The target is a phosphotyrosine protein phosphatase I domain-containing protein from an Acidobacteriota bacterium.

Target sequence: MKEILFLCQHGGAKSVIAASHFNRVAAERGLPFVATAAAAEDPYDTVPAPVADYLHREGTDVRELTPHHVAPEEIETAARIITIGCDLSGAHERWDDVPAASEDLEGSVVAIRRHVERLAEDLDGDR

Starting nanobody binder, numbered sequentially along the chain: DVQLQASGGGSVQAGGSLRLSCVASQNGIRIFMRGWYRQVPGSQRERVALITDGGTDLAGSVEGRFTISRDNAKNSIYLQMNNLKPEDSAVYYCRALTIMSYWGQGTQVTVSS

Predicted starting complex, target first:
Amino acid sequence: MKEILFLCQHGGAKSVIAASHFNRVAAERGLPFVATAAAAEDPYDTVPAPVADYLHREGTDVRELTPHHVAPEEIETAARIITIGCDLSGAHERWDDVPAASEDLEGSVVAIRRHVERLAEDLDGDR
Amino acid sequence: DVQLQASGGGSVQAGGSLRLSCVASQNGIRIFMRGWYRQVPGSQRERVALITDGGTDLAGSVEGRFTISRDNAKNSIYLQMNNLKPEDSAVYYCRALTIMSYWGQGTQVTVSS
Repeated sequence: MKEILFLCQHGGAKSVIAASHFNRVAAERGLPFVATAAAAEDPYDTVPAPVADYLHREGTDVRELTPHHVAPEEIETAARIITIGCDLSGAHERWDDVPAASEDLEGSVVAIRRHVERLAEDLDGDR
Repeated sequence: DVQLQASGGGSVQAGGSLRLSCVASQNGIRIFMRGWYRQVPGSQRERVALITDGGTDLAGSVEGRFTISRDNAKNSIYLQMNNLKPEDSAVYYCRALTIMSYWGQGTQVTVSS
């Protein structure tokens, strides 16, 4: 099992949506990857309620998860590091066209799903 | 929320053995037990032994002396540490993955010369 690390500014919205959707897609397609989320900057105390409610309706309960600032160990062991509207030196991919979830949650979800689908196809092709 | 309980640390003389255990508690979310890291004061956490796709990944400094294993039924991983050396003294942390990365509280290993 290889690690995918998704980062967003506060680790509680875009990166959580990305990791949740990627993990579902990877499981469905038998891809040997698992994704996690972290903050590139100051983490939220909790996953924001609109995001948690959305993911709960899709069968993923994130209400008790606590966002955290990315640790150097997470960077070291990740096979891929993807930033979503934030910066990290050495990231493998950048998704800079995702709207802020607090401003446009539907648009954020749609953009993230498109990126996750492309990422999953790329990883499947590398098998 | 995922909680990881690490245990099995302690003091031993050089050449001795210890076995570390880490148990995850979680409902309704797939958990991947990743492996073990260690940290000495003033240093960054370093990889010790990880579960990988189809195998394990051991740091060069512990290869041949440490073995990682898992029990999926108990959401547990174990680190068998043989032929311990003073440089193995550290706080040992287990790590698990879901949507977030989780760390155990750490268990101290002290090896006397």

All structures here are computed rather than measured, so every effect on binding is a prediction.

Round 1. Is the binder predicted to bind better with L50Q and L97Q?

Result: No, worse, and the starting design remains the parent. In CDR3, L97 rests against target strand residues E3, V34 and T36, while L50 in CDR2 only grazes target T77. The variant has no reliable pose. Polar glutamine may suit the strand surface less well than leucine, though either replacement could be responsible.

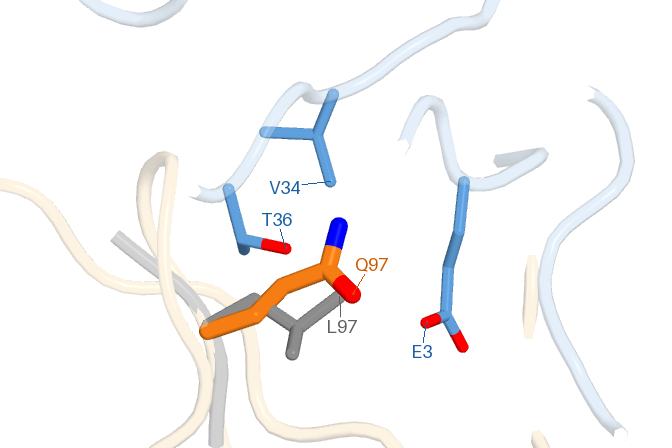
L97Q overlaid on the parent's pose near target E3, V34 and T36, with the old side chain gray, the new one orange and target residues blue. Here and below, any dashes link polar atoms that lie close in one sampled model; a bond that most other predictions lack is treated as absent in the text.

Round 2. Does T98N weaken or strengthen the modeled association with the target?

Result: It strengthens it, and T98N is carried forward. In CDR3, T98 only brushes target N23, V34, A35 and T36. N98 hydrogen-bonds to the target's helical N23 through its own backbone, so the new side chain may help indirectly, by settling the loop.

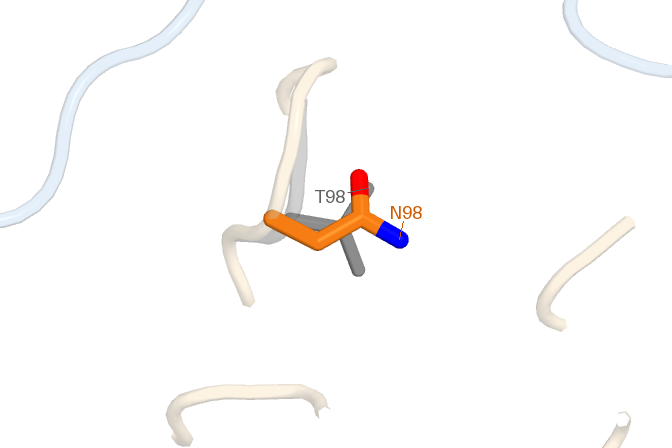
T98N, with no target residue close enough to draw.

Round 3. Can F32W with M100F be regarded as beneficial for predicted target engagement?

Result: Yes, and both are kept. In CDR3, F100 retains methionine's contacts with target A37, L65 and P67 and also reaches V16, T66 and H68. In CDR1, F32 touched target M1, but W32 finds no steady partner. A broad ring filling a largely nonpolar patch makes F100 the likelier contributor, although it is not tested alone.

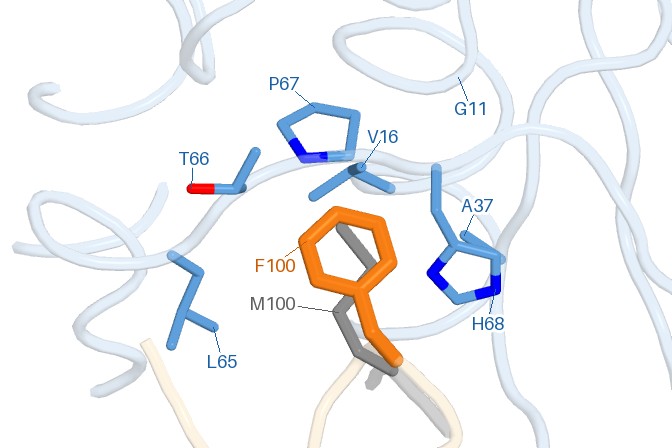
M100F among target V16, A37, L65, T66, P67 and H68.

Round 4. Is binding expected to improve with I29V, M33E and S101K?

Result: No, it is far worse, and the parent stays. In CDR1, V29 keeps isoleucine's contact with target L65 but not E64, and position 33 has no steady contact before or after. In CDR3, S101 lay against target E74, whereas K101 touches target T36 and forms a salt bridge with E3. Binder R34 loses its own bridge to E3, so the lysine may merely displace an existing partner.

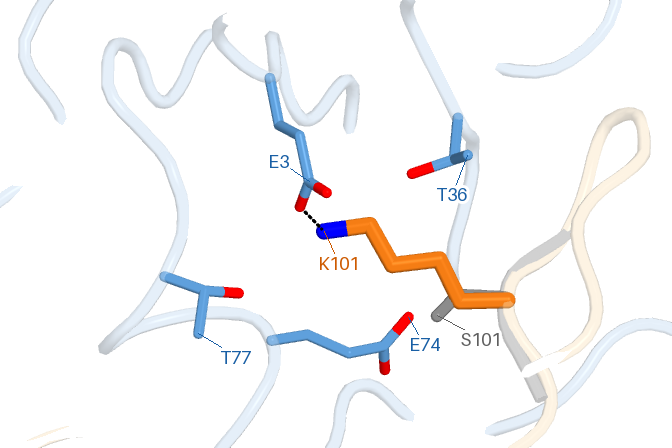
S101K with target E3, T36, E74 and T77.

Round 5. Do N98W and I99V weaken or strengthen the computed association?

Result: They weaken it greatly, and neither is kept. Binder N98, which in this parent leans on target L65, becomes a tryptophan that also touches target T60 and bonds through its backbone to N23. V99 preserves isoleucine's backbone hydrogen bond with target A37 and its contact with V16, but trades A19 and S20 for V62. Binder I29 loses target E64 and L65. Bulk at 98 or shorter reach at 99 may unsettle the fit.

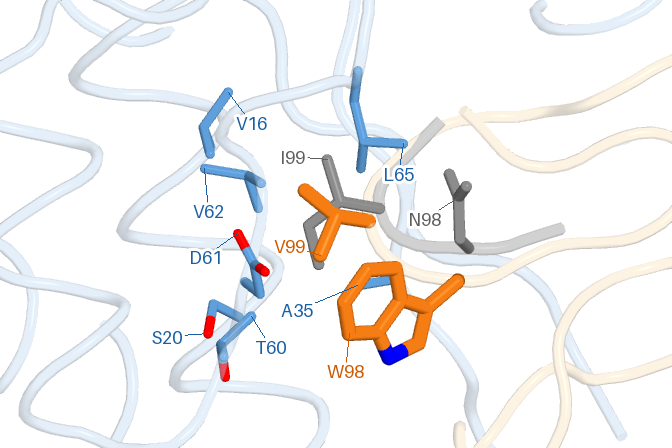
I99V and N98W with target V16, S20, T60, V62 and L65.

Round 6. Are N98L and I99H beneficial for modeled engagement?

Result: No, they are highly detrimental, and the parent stands. With no dependable pose, there is no sign of what succeeds N98's contact with target L65, or I99's with target V16, A19 and S20. Polar histidine plausibly fits that helix face poorly, but the leucine may share the blame.

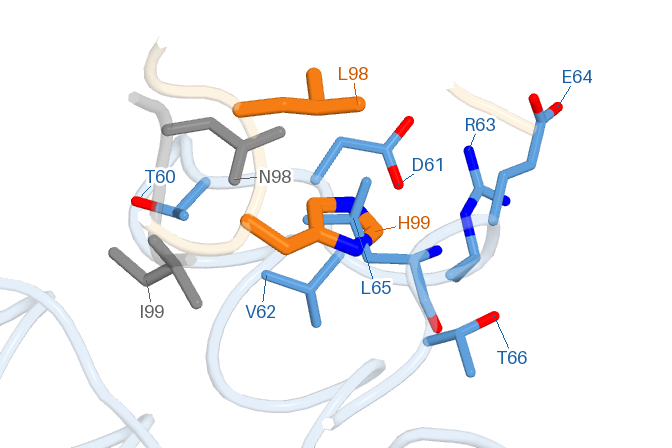
I99H and N98L overlaid on the parent's pose beside the target loop from T60 to T66.

Round 7. Does the binder have better predicted binding with M33E and N98S?

Result: Yes, better, and this becomes the parent. Where M33 had no steady contact, E33 hydrogen-bonds to the backbone of target M1, though it sits near the like charge of target E3. S98 gives up target L65 and only skims N23, A35 and T36. Binder D1 gains target L65 and T66, while binder R34 loses its bridge to E3. The new bonds may outweigh these costs, but neither replacement can claim the gain alone.

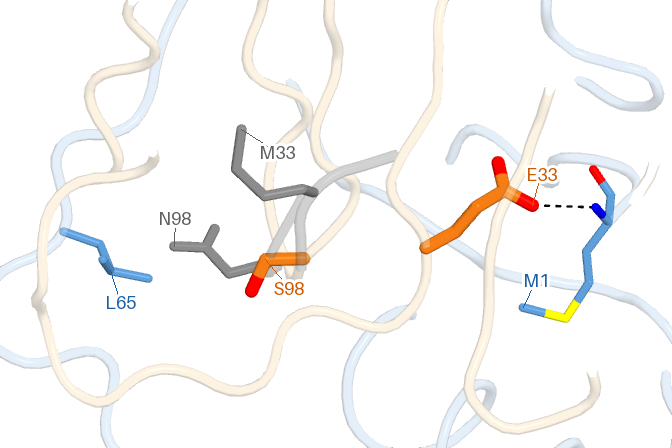
N98S and M33E with target M1 and L65.

Round 8. Do L50K and F100Y weaken or strengthen the predicted association?

Result: They do neither, so the parent is unchanged. Binder L50 hardly reaches target M1, whereas K50 bonds to its backbone and forms a salt bridge with target E3. Y100 keeps phenylalanine's packing and adds a hydrogen bond to the backbone of target G11. Polar groups must shed water to make such bonds, which may cancel the benefit.

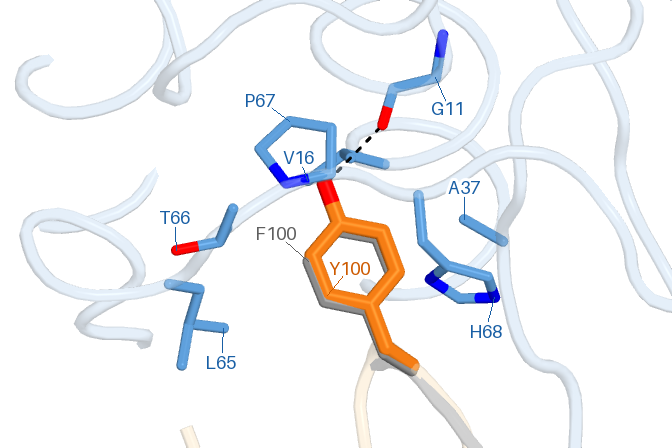
F100Y with target G11, V16, A37, L65, P67 and H68.

Round 9. Can W32V with L97Y be considered beneficial for computed engagement?

Result: No, the pair is strongly detrimental and is dropped. In this parent, W32 lies against target N23, A27 and V34, and the smaller valine holds none of them. Y97 keeps leucine's strand contacts and adds a hydrogen bond to target E3, while binder E33 and T52 lose target M1. Losing tryptophan's broad surface is a plausible cause, though tyrosine's bulk may also matter.

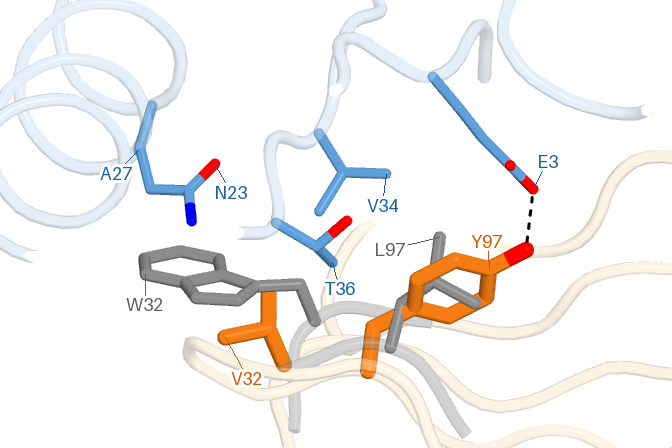
L97Y and W32V with target E3, N23, A27, V34 and T36.

Round 10. Is the binder expected to bind better with G54R?

Result: No, about the same, and the parent is retained. In CDR2, G54 has no steady contact, while R54 touches target loop residue G30 and hydrogen-bonds to its backbone. Restraining a long, flexible side chain may cost about as much as this contact returns.

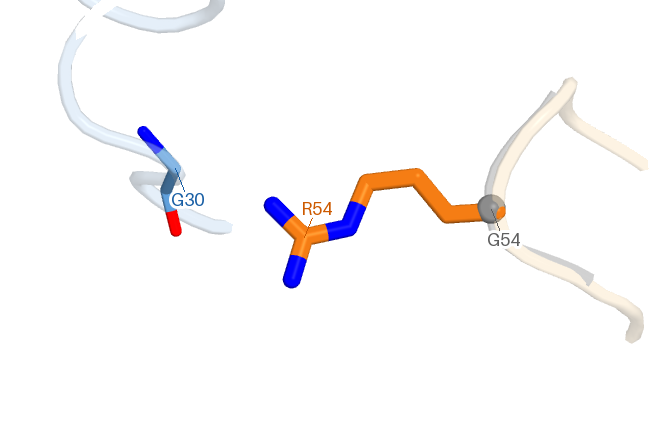
G54R beside target G30.

Round 11. Does S101P weaken or strengthen the modeled association?

Result: It weakens it sharply and is discarded. Binder position 101 shifts from target E74 to T36 and H68. Binder Y37 loses a hydrogen bond to target E3, and binder D1 loses packing on target T66. Proline restricts the backbone and lacks an amide hydrogen, so it probably distorts CDR3.

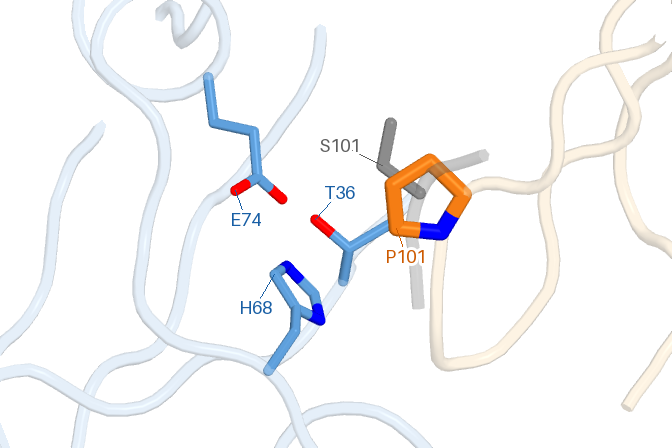
S101P with target T36, H68 and E74.

Round 12. Are L50R and S98L beneficial for predicted engagement?

Result: No, they are very detrimental, and the parent stays. Unlike leucine, R50 presses against target M1 and bonds to its backbone, but binder E33 loses its bond there. L98 skims the same target residues as serine, so contacts explain little. Every variant tried with a large hydrophobic residue at 98 fares badly, although always alongside another replacement.

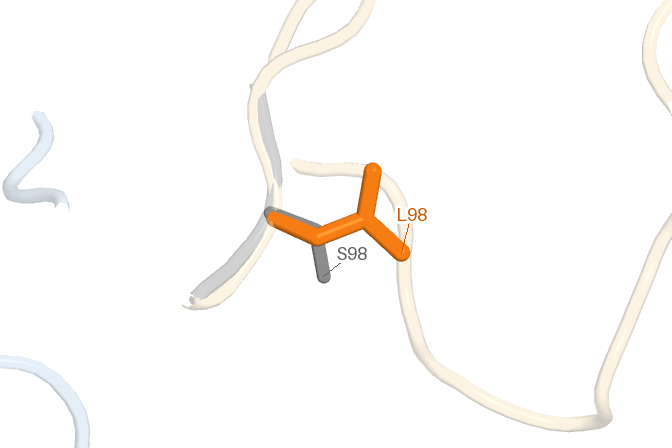
S98L, with no target residue near enough to show.

Round 13. Is modeled binding better with R95S, L97P and S101G?

Result: No, far worse, and none is adopted. In the parent's CDR3, R95 forms a salt bridge with target E3 and a hydrogen bond to T77, L97 covers the target strands, and S101 meets target E74. The variant yields no trustworthy pose. Removing the charge while altering backbone flexibility probably undermines the loop.

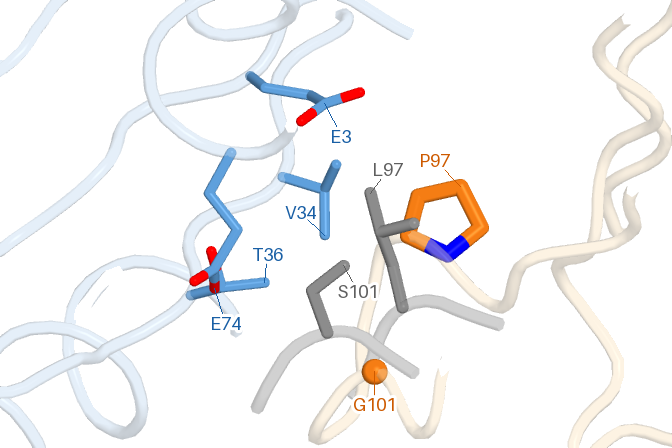
L97P and S101G overlaid on the parent's pose near target E3, V34, T36 and E74.

Round 14. Do I29V, G54R and S101K weaken or strengthen the computed association?

Result: They strengthen it, and all three are carried forward. Binder position 29 moves from target L65 to T60, and R54 again reaches target G30. K101 leaves serine's contact with target E74 to form salt bridges with E3 and E73 and a hydrogen bond to T77, a good chemical match for this acidic patch. Binder D1 and G28 gain backbone bonds with target E64 and D61, respectively.

This variant differs from the unsuccessful one in round 4 only by carrying S98 and R54. The value of a replacement therefore appears to depend on the rest of the binder.

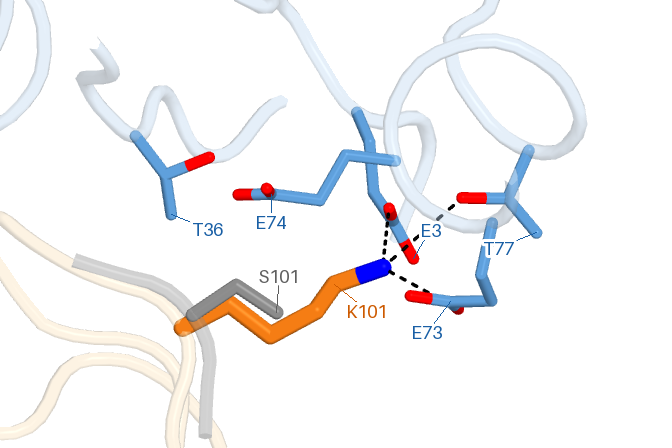
S101K with target E3, T36, E73, E74 and T77.

Round 15. Can E33Y, I99L and F100S be regarded as beneficial for predicted engagement?

Result: No, they are severely detrimental, and the parent holds. They alter the residues that bond to target M1 (E33), meet target V16 and A37 (I99), and cover the patch around target L65 and P67 (F100). No credible pose emerges. Serine's inability to fill the ring's space is one likely reason.

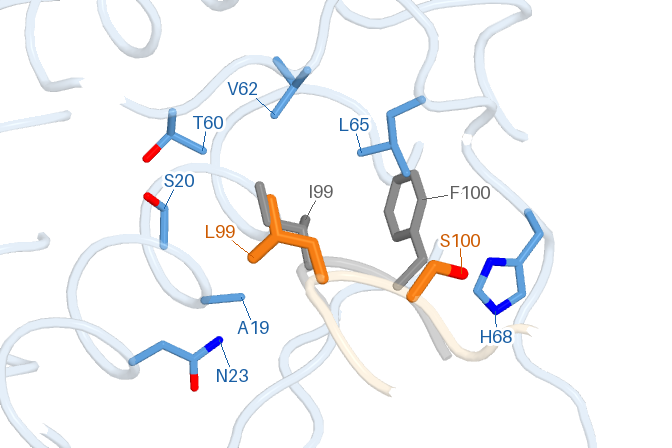
I99L and F100S with target A19, S20, N23, V62, L65 and H68.

Round 16. Is the binder predicted to bind better with L50I and F100R?

Result: No, far worse, and neither is kept. The pose is again uncertain. Binder L50 only grazes target M1 and isoleucine is chemically similar, so suspicion falls on R100, which puts a charge where a ring lay against target V16, A37, L65 and P67.

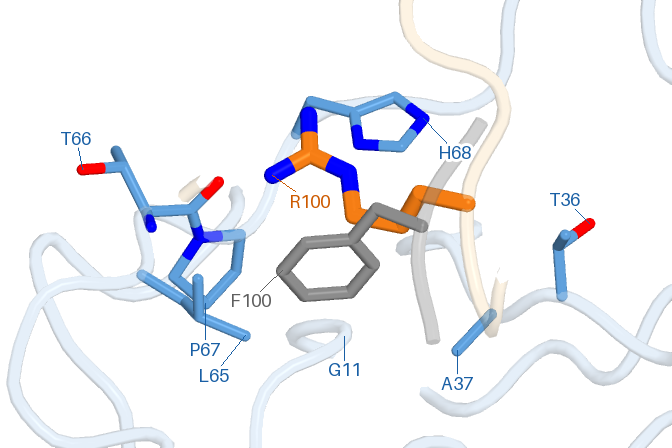
F100R overlaid on the parent's pose near target A37, L65, T66, P67 and H68.

The best design overall comes from round 14 and carries I29V, F32W, M33E, G54R, T98S, M100F and S101K. It has a confidently modeled interface and is predicted to bind far better than the starting design.

Final sequence: DVQLQASGGGSVQAGGSLRLSCVASQNGVRIWERGWYRQVPGSQRERVALITDRGTDLAGSVEGRFTISRDNAKNSIYLQMNNLKPEDSAVYYCRALSIFKYWGQGTQVTVSS

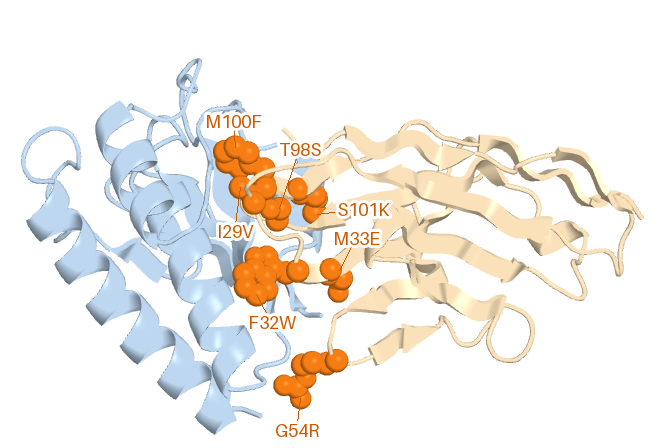
The final complex, with the target pale blue, the binder pale orange and side chains that differ from the start as orange spheres.

Against this target, the predictions favor an interface carried mainly by CDR3. Binder position 100 wants an aromatic ring for the patch around target V16, L65 and P67. Isoleucine suits 99, whose backbone pairs with target A37, and leucine suits 97, over the target strands. A small polar residue appears best at 98. Positive side chains at 95 and 101 complement target E3, with K101 also reaching E73 in the final setting. In CDR1, the models favor a broad tryptophan at 32 against the target helix bearing N23 and A27, supported by E33's bond to target M1.

The predictions argue against proline at 101 and, less firmly because the replacements come in combination, against bulky hydrophobic residues at 98, small or charged ones at 100, and giving up W32, L97 or I99. Extra polar contacts from positions 50 and 54 bring no clear predicted gain in themselves.